# A nanobody on the helices of a TraR/DksA family regulator, round by round

The target is a TraR/DksA family transcriptional regulator from Cocleimonas; the sequence used here may be one domain of it. Proteins of this family are best known for regulating transcription by binding RNA polymerase directly. The binder is a nanobody, a single antibody domain that reaches its target mainly through three loops, CDR1, CDR2 and CDR3.

The structures and the outcomes below are all computed predictions; nobody has measured any of them.

Target sequence: MNNQTNNNSNGEYKKALQHLTQLQEELTQRLENLSADRSSSHSIDSSEQAVERENDEVVDQLENDTREELVQVQSAIKRIENGTYGICAKCEEEISPQRLQAIPYATLCIHCADA

Starting nanobody: EVQLVESGGGLVQPGGSLRLSCAASGRTYIIIAMAWFRQAPGQEREFVAGITRVLGTTLYADSVRGRFTNSRDNSKNTLYLQMNSLRAEDTAVYYCAAATRYLDIDLSDESSYAYWGQGTLVTVSS

Predicted structure:
């Protein structure tokens, strides 16, 4: 619904699942777009190839980040299904609702994520 | 590559309103969040407002909460900042920024943002 989601795990996790599904779709599309950019033909001109190589490195980094993010999103969906969602994997404390609203797939609380 | 162009700055009296726009172009699908920062003369650049692309999660600096509203037009890749009840201390160059990486994002930290616009000047003068 809106920002008024309470501590009730059913309501909060239902919205979290909706958001995680949206993220999964977006990240999948992002990977397709990055793959298409990577597959573009490269010029044989050496000065243009240097620019294309730098751009390829940026695309590679974004692709890797996006794959890692997608794995985390898919894992979070499974954690909702298994009933372990919202518990920090390192310290076993509850992950704050504010953090989960911003990063629904978070597996670590803010303190453990910074370590 | 992403380009950001701000517009809408100008001179306004205290208590007045302005609406800033930031148009994104280029490889815009890599943008995951956008934000406004501002820099007053002689001061460090500070966070004003941020918004995530997919979920629309917003964050505001305490100094602007309740007066400024961040919003996006997804169809035009445009970020807006509606600034109401403007004060002299809001005078600054306002910069639009875009983040492209998920792993270390903190909406309020300027190091999260890879792309920046040239800025638009807002002057609030009595």
């Amino acid at each position: 619904m809106n920002n008024q989601t309470n501590n009730n795990s059913n309501g909060e996790y239902k919205k979290a699942l909706q958001h995680l599904t949206q993220l999964q779709e977006e990240l999948t599309q992002r990977l397709e777009n990055l793959s298409a950019d990577r597959s573009s033909s490269h010029s044989i001109d050496s000065s243009e190839q240097a620019v294309e190589r730098e751009n390829d490195e940026v695309v590679d980094q974004l692709e890797n980040d996006t794959r890692e993010e997608l794995v985390q999103v898919q894992s979070a969906i499974k954690r909702i299904e298994n009933g372990t969602y919202g518990i920090c994997a390192k310290c076993e404390e509850e992950i704050s609702p504010q953090r989960l609203q911003a990063i629904p797939y978070a597996t670590l609380c803010i303190h453990c994520a910074d370590a | 590559e992403v380009q950001l162009v701000e517009s809408g700055g100008g001179l306004v009296q205290p208590g007045g309103s302005l609406r800033l726009s930031c148009a994104a172009s280029g490889r815009t699908y890599i943008i995951i969040a956008m934000a406004w920062f501002r820099q007053a003369p002689g001061q460090e650049r500070e966070f004003v407002a941020g918004i995530t692309r997919v979920l629309g999660t917003t964050l505001y600096a305490d100094s602007v909460r309740g007066r400024f509203t961040n919003s996006r037009d997804n169809s035009k890749n445009t970020l807006y900042l509606q600034m109401n009840s403007l004060r002299a201390e809001d005078t600054a160059v306002y910069y639009c920024a875009a983040a492209t990486r998920y792993l270390d994002i903190d909406l309020s930290d300027e190091s999260s943002y890879a792309y920046w616009g040239q800025g638009t000047l807002v002057t609030v003068s009595s």

Residues are numbered sequentially along each chain, not by an antibody scheme.

The site lies mostly on two helical stretches of the target. One runs from H19 to D37, the other from N55 to V73, and the loop residues P104 and Y105 sit at the edge. The surface mixes greasy side chains (L23, L27, L34, L62) with many acids (E26, D37, D65, E68, E69). In the starting model, CDR1 lies near D37 and L62, CDR2 near E26 and L23, and CDR3 near R30 and the acids of the second helical stretch.

Each round tries one mutation on the working design, meaning the best one so far.

## Round 1: V54A

The binder's V54, in CDR2, nestles against Q22, L23 and E26 of the target. The mutation trims it to alanine. The result is inferior by the score, so V54 stays. The model gives no reliable placement for A54, so its contacts can't be read. A likely reason is that alanine's smaller side chain leaves less nonpolar surface to cover L23.

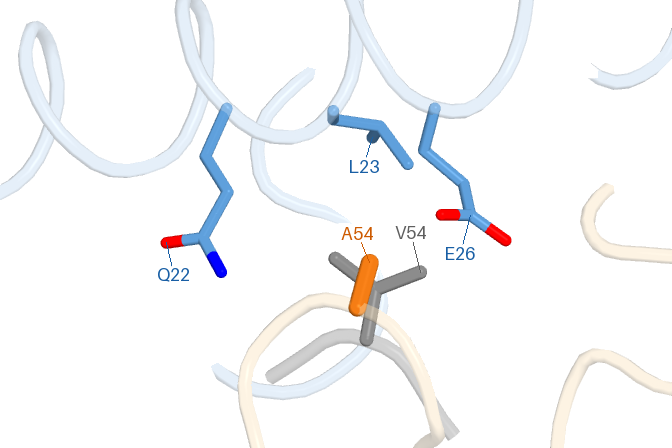
Close-up of V54A with target residues Q22, L23 and E26; the old side chain is gray, the new one orange and the target blue. Dashes in these pictures mark polar contacts in a single prediction; a bond that most other predictions lack is treated as absent in the text.

## Round 2: R53K

Next to V54 in CDR2, the binder's R53 forms a salt bridge with the target's E26. Lysine replaces it here, one positive side chain for another. By the score, the lysine version is superior, and K53 joins the working design. K53 keeps the salt bridge with E26. That fits a position that needs positive charge, but the contacts don't show why lysine should do better than arginine.

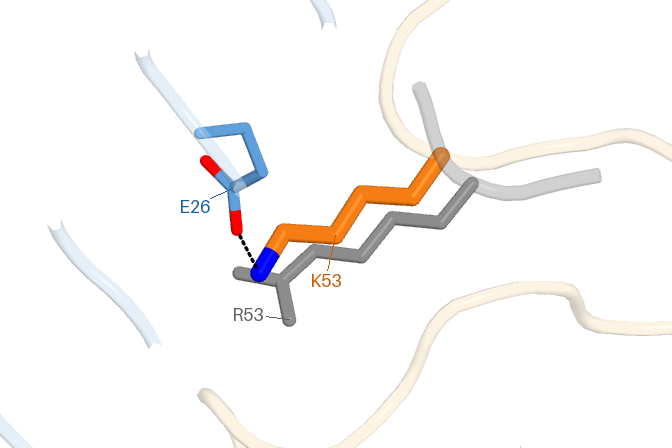
Close-up of R53K beside the target's E26.

## Round 3: Y102R

The binder's Y102, in CDR3, lies against L27, R30 and E69 of the target. The mutation exchanges this aromatic residue for a charged arginine. It scores as inferior to the working design, and Y102 is retained. R102 packs against E69 and forms a salt bridge with it, while the binder's L103 picks up contact with the target's Y105. In exchange, the contacts with L27 and R30 disappear, as does the K53 salt bridge with E26. The new charge pair probably doesn't repay those losses.

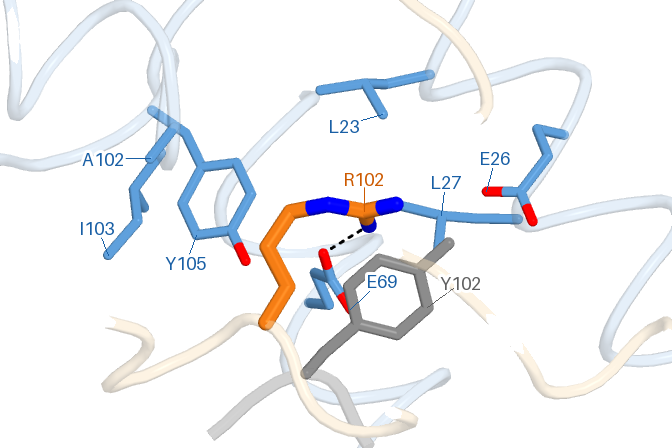
Close-up of Y102R with target residues L23, E26, L27, E69, A102, I103 and Y105.

## Round 4: I30L

In CDR1, the binder's I30 does two jobs: its backbone hydrogen-bonds to the target's R30, and it packs against L62. Leucine has the same atoms in a different branching pattern. The leucine version is inferior by the score, and I30 remains. L30 keeps both contacts. Nearby, the binder's R27 now also packs against D37, but Y29 loses its side-chain hydrogen bond to the backbone of N33. The changed side-chain shape may disturb this neighbor slightly.

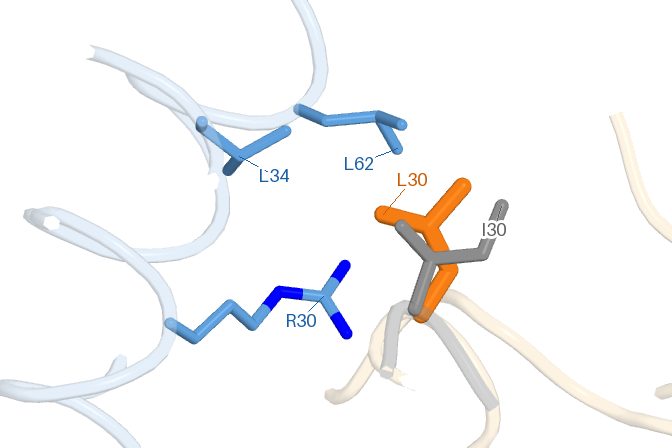
Close-up of I30L with target residues R30, L34 and L62.

## Round 5: R101W

The binder's R101, in CDR3, packs against Q61 and forms a salt bridge with D65 on the target. Tryptophan brings a large aromatic ring and no charge. This one is far inferior by the score, and the working design is unchanged. W101 has no dependable position in the model. Losing the positive charge opposite an acid is the likeliest problem.

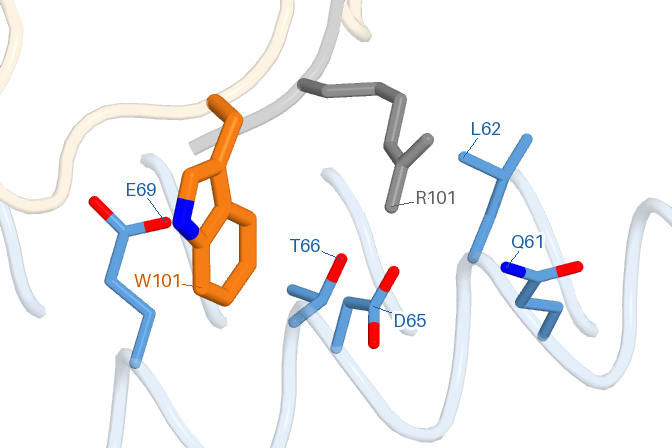
Close-up of R101W with target residues Q61, L62, D65, T66 and E69.

## Round 6: R101Y

The same arginine, with the same contacts to Q61 and D65, is now replaced by tyrosine, a smaller aromatic residue that can still hydrogen-bond. Again the score puts the mutant far below the working design, which keeps R101. Y101 isn't confidently placed either. Tyrosine, like tryptophan, is uncharged at neutral pH, so the same inference holds: this spot seems to need positive charge.

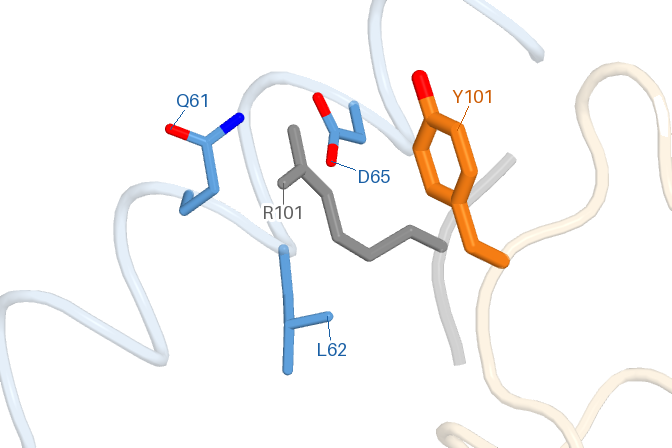
Close-up of R101Y with target residues Q61, L62 and D65.

## Round 7: R27H

At the start of CDR1, the binder's R27 forms a salt bridge with the target's D37. The mutation puts histidine there. The mutant is inferior by the score, and R27 stays in place. The model leaves the position of H27 uncertain. Histidine is mostly neutral at neutral pH, so it is probably a weaker partner for D37 than arginine, which is always charged.

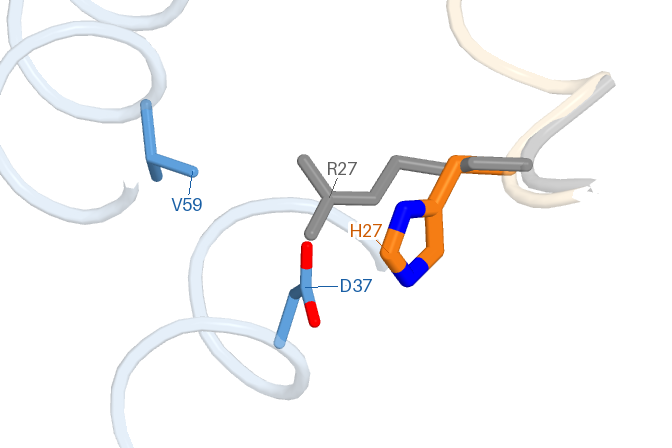
Close-up of R27H with target residues D37 and V59.

## Round 8: T100P

The binder's T100, in CDR3, contributes through its backbone, which hydrogen-bonds to the target's R30. Proline is the replacement. The score marks it as far inferior, and T100 is kept. No trustworthy contacts can be listed for P100. Proline's ring stiffens the backbone, which may upset a contact that the backbone itself makes.

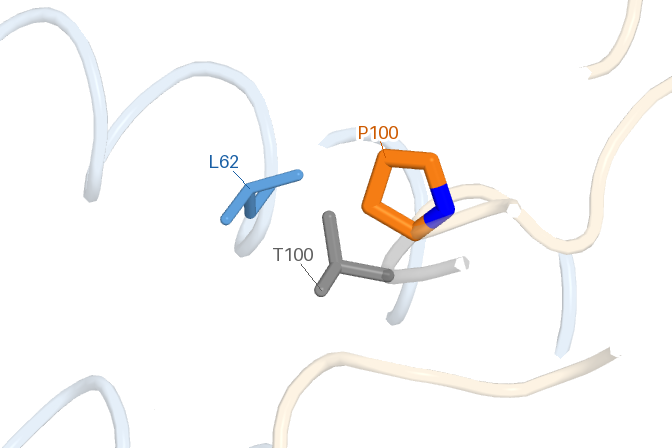
Close-up of T100P with the target's L62.

## Round 9: V54F

Position 54 comes up again, with V54 still resting on Q22, L23 and E26. This time the replacement is phenylalanine, much larger than valine. The outcome is far inferior by the score, so valine holds its place. Where F54 would sit is unclear in the model. The bulky ring may simply not fit in the space that valine fills.

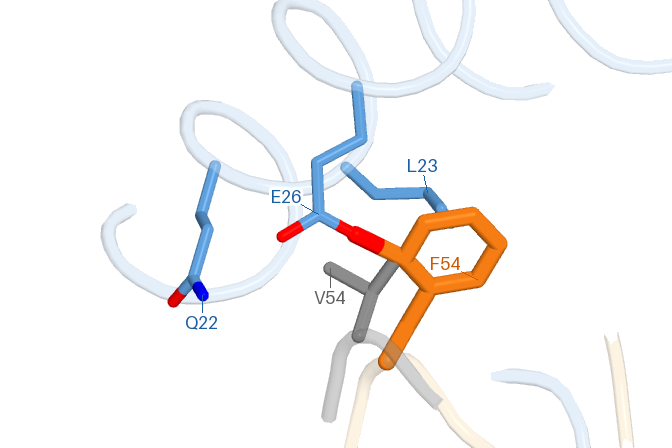
Close-up of V54F with target residues Q22, L23 and E26.

## Round 10: L55D

The binder's L55, at the next position in CDR2, packs against H19, L23 and P104 of the target. Aspartate swaps this greasy side chain for a negatively charged one. The mutant is far inferior by the score, and L55 is carried on. D55 can't be placed with confidence. A charged group is probably a poor match for the nonpolar surface of L23 and P104.

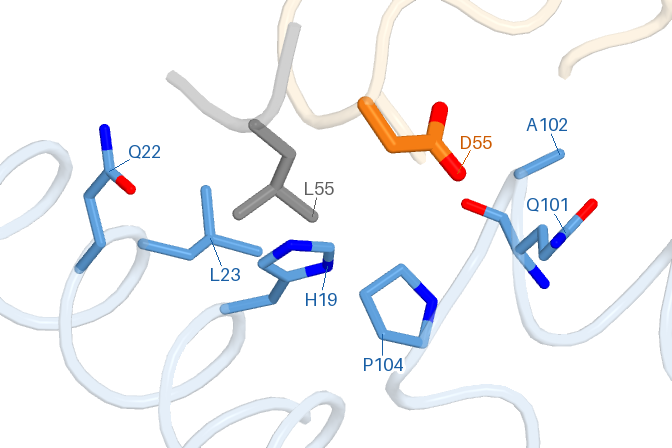
Close-up of L55D with target residues H19, Q22, L23, Q101, A102 and P104.

## Round 11: I30R

Back in CDR1, the binder's I30 still packs against L62 and bonds through its backbone to the target's own R30. The mutation gives the binder an arginine at this position. By the score it is far inferior, and isoleucine stays. The modelled position of the new arginine is too uncertain to interpret. Placing a positive charge where a nonpolar side chain met L62, close to a target arginine, is the probable fault.

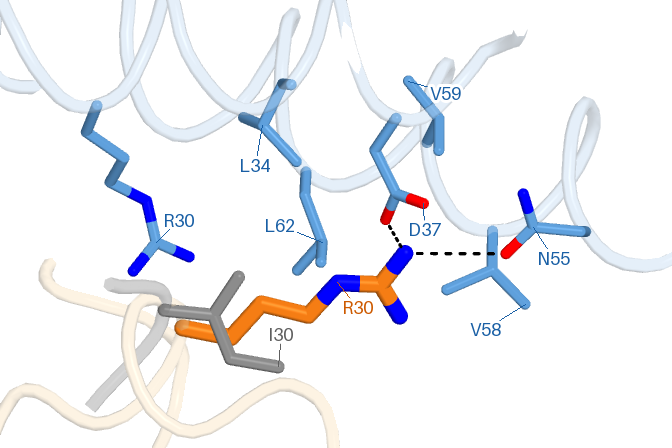
Close-up of I30R with target residues R30, L34, D37, N55, V58, V59 and L62.

## Round 12: V54I

V54 is changed once more, to isoleucine, which is one carbon larger. The old contacts are the familiar three: Q22, L23 and E26. Isoleucine proves inferior by the score, and the working design keeps valine. I54 touches the same three target residues, so the contacts don't explain the drop. Along with the alanine and phenylalanine results, it hints that side-chain size matters closely here.

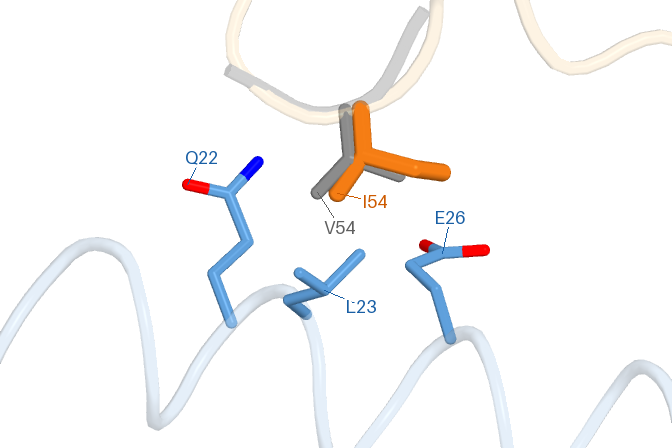
Close-up of V54I with target residues Q22, L23 and E26.

## Round 13: Y29L

The binder's Y29 is a busy CDR1 residue. It packs against N33, L34 and D37, and its side chain hydrogen-bonds to D37 and to the backbone of N33. Leucine can pack but can't make side-chain hydrogen bonds. The score rates it far inferior, and Y29 remains. L29 has no clear placement. The loss of tyrosine's hydroxyl-bearing ring is a reasonable explanation.

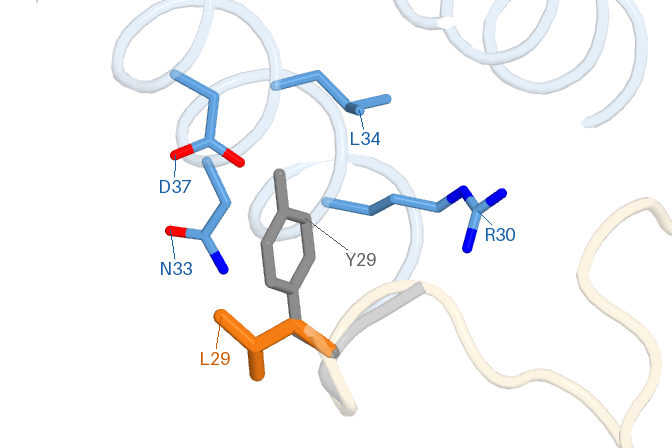
Close-up of Y29L, laid onto the earlier design's pose, with target residues R30, N33, L34 and D37.

## Round 14: Y29H

At the same tyrosine, with the same contacts to N33, L34 and D37, histidine is tried. It is aromatic and can hydrogen-bond, but it is smaller and has no hydroxyl. This version too is far inferior by the score, and tyrosine is kept. The model doesn't settle where H29 goes. Being aromatic and polar is apparently not enough; the full tyrosine side chain seems to matter.

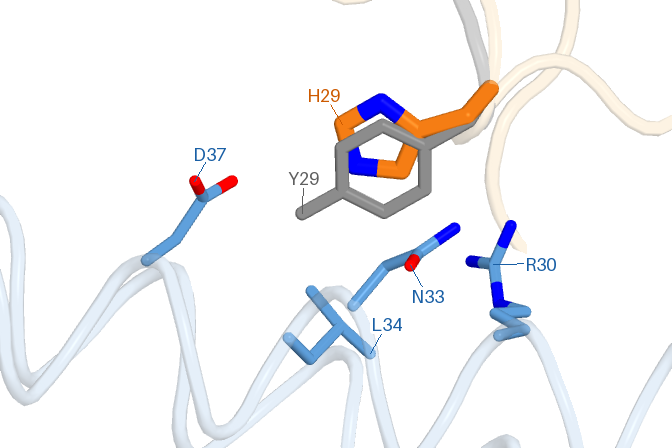
Close-up of Y29H, laid onto the earlier design's pose, with target residues R30, N33, L34 and D37.

## Round 15: I32G

The binder's I32, near the end of CDR1, has only a marginal contact with the target's R30. Glycine removes its side chain entirely. The mutant is far superior by the score, and G32 enters the working design. G32 itself makes no lasting contact with the target, but its neighbors shift. Y29 now packs against R30, T100 packs against L62, and R101 moves its salt bridge from D65 to E69, while Y102 gives up its packing on E69. Glycine's flexibility may let the loops settle better, though the contacts alone can't prove it.

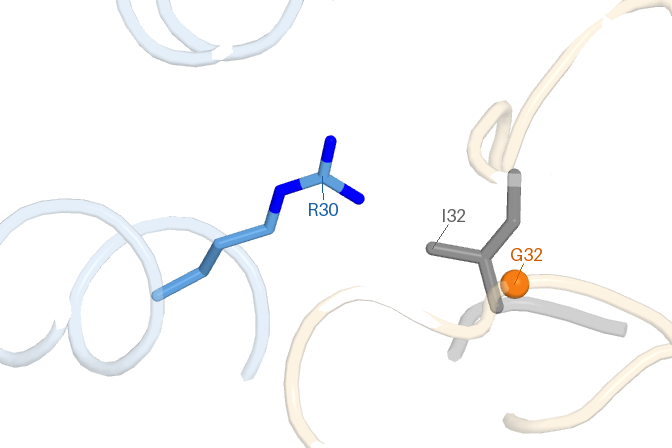
Close-up of I32G with the target's R30.

The best design overall is therefore the starting nanobody with R53K and I32G. It is far superior to the start by the score, and its interface is predicted with moderate confidence.

Final nanobody: EVQLVESGGGLVQPGGSLRLSCAASGRTYIIGAMAWFRQAPGQEREFVAGITKVLGTTLYADSVRGRFTNSRDNSKNTLYLQMNSLRAEDTAVYYCAAATRYLDIDLSDESSYAYWGQGTLVTVSS

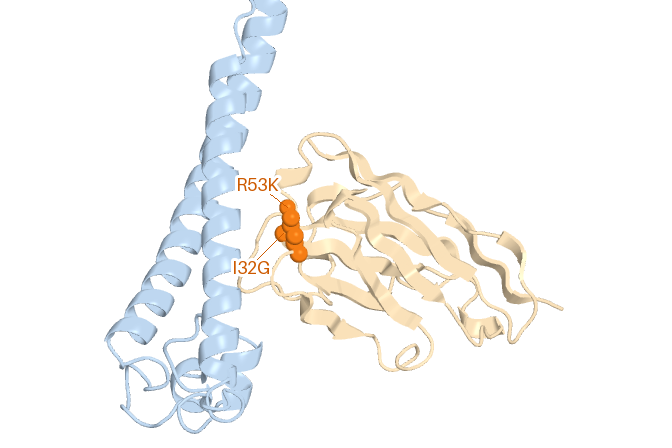
The whole final complex, with the target in pale blue, the binder in pale orange and the side chains that differ from the start as orange spheres.

## What this target wants from a binder

The predictions favor a binder that matches the site's mix of acids and greasy patches, position by position.

Positive charge belongs opposite the acids. Arginine is favored at 27, facing D37, and at 101, where uncharged aromatics do far worse and the partner can be D65 or E69. At 53, facing E26, lysine is preferred to arginine, for reasons the contacts don't reveal.

Nonpolar side chains belong at 30, 54 and 55. Position 30 favors isoleucine against L62, with leucine worse and arginine far worse. Position 54 favors valine over smaller and larger side chains alike. Position 55 favors leucine over aspartate beside L23 and P104.

Tyrosine is favored at 29, where neither leucine nor histidine replaces it, and at 102, where arginine gains a salt bridge but still loses out. In the final model, Y102 reaches L23, E26, L27 and R30. L103 and D104 also make contacts there, including with Y105, but neither was varied.

Backbone matters too. Proline is best avoided at 100, where the backbone bonds to the target's R30. At 32, glycine is strongly favored over isoleucine, a reminder that a residue with little contact of its own can still affect how its neighbors meet the target.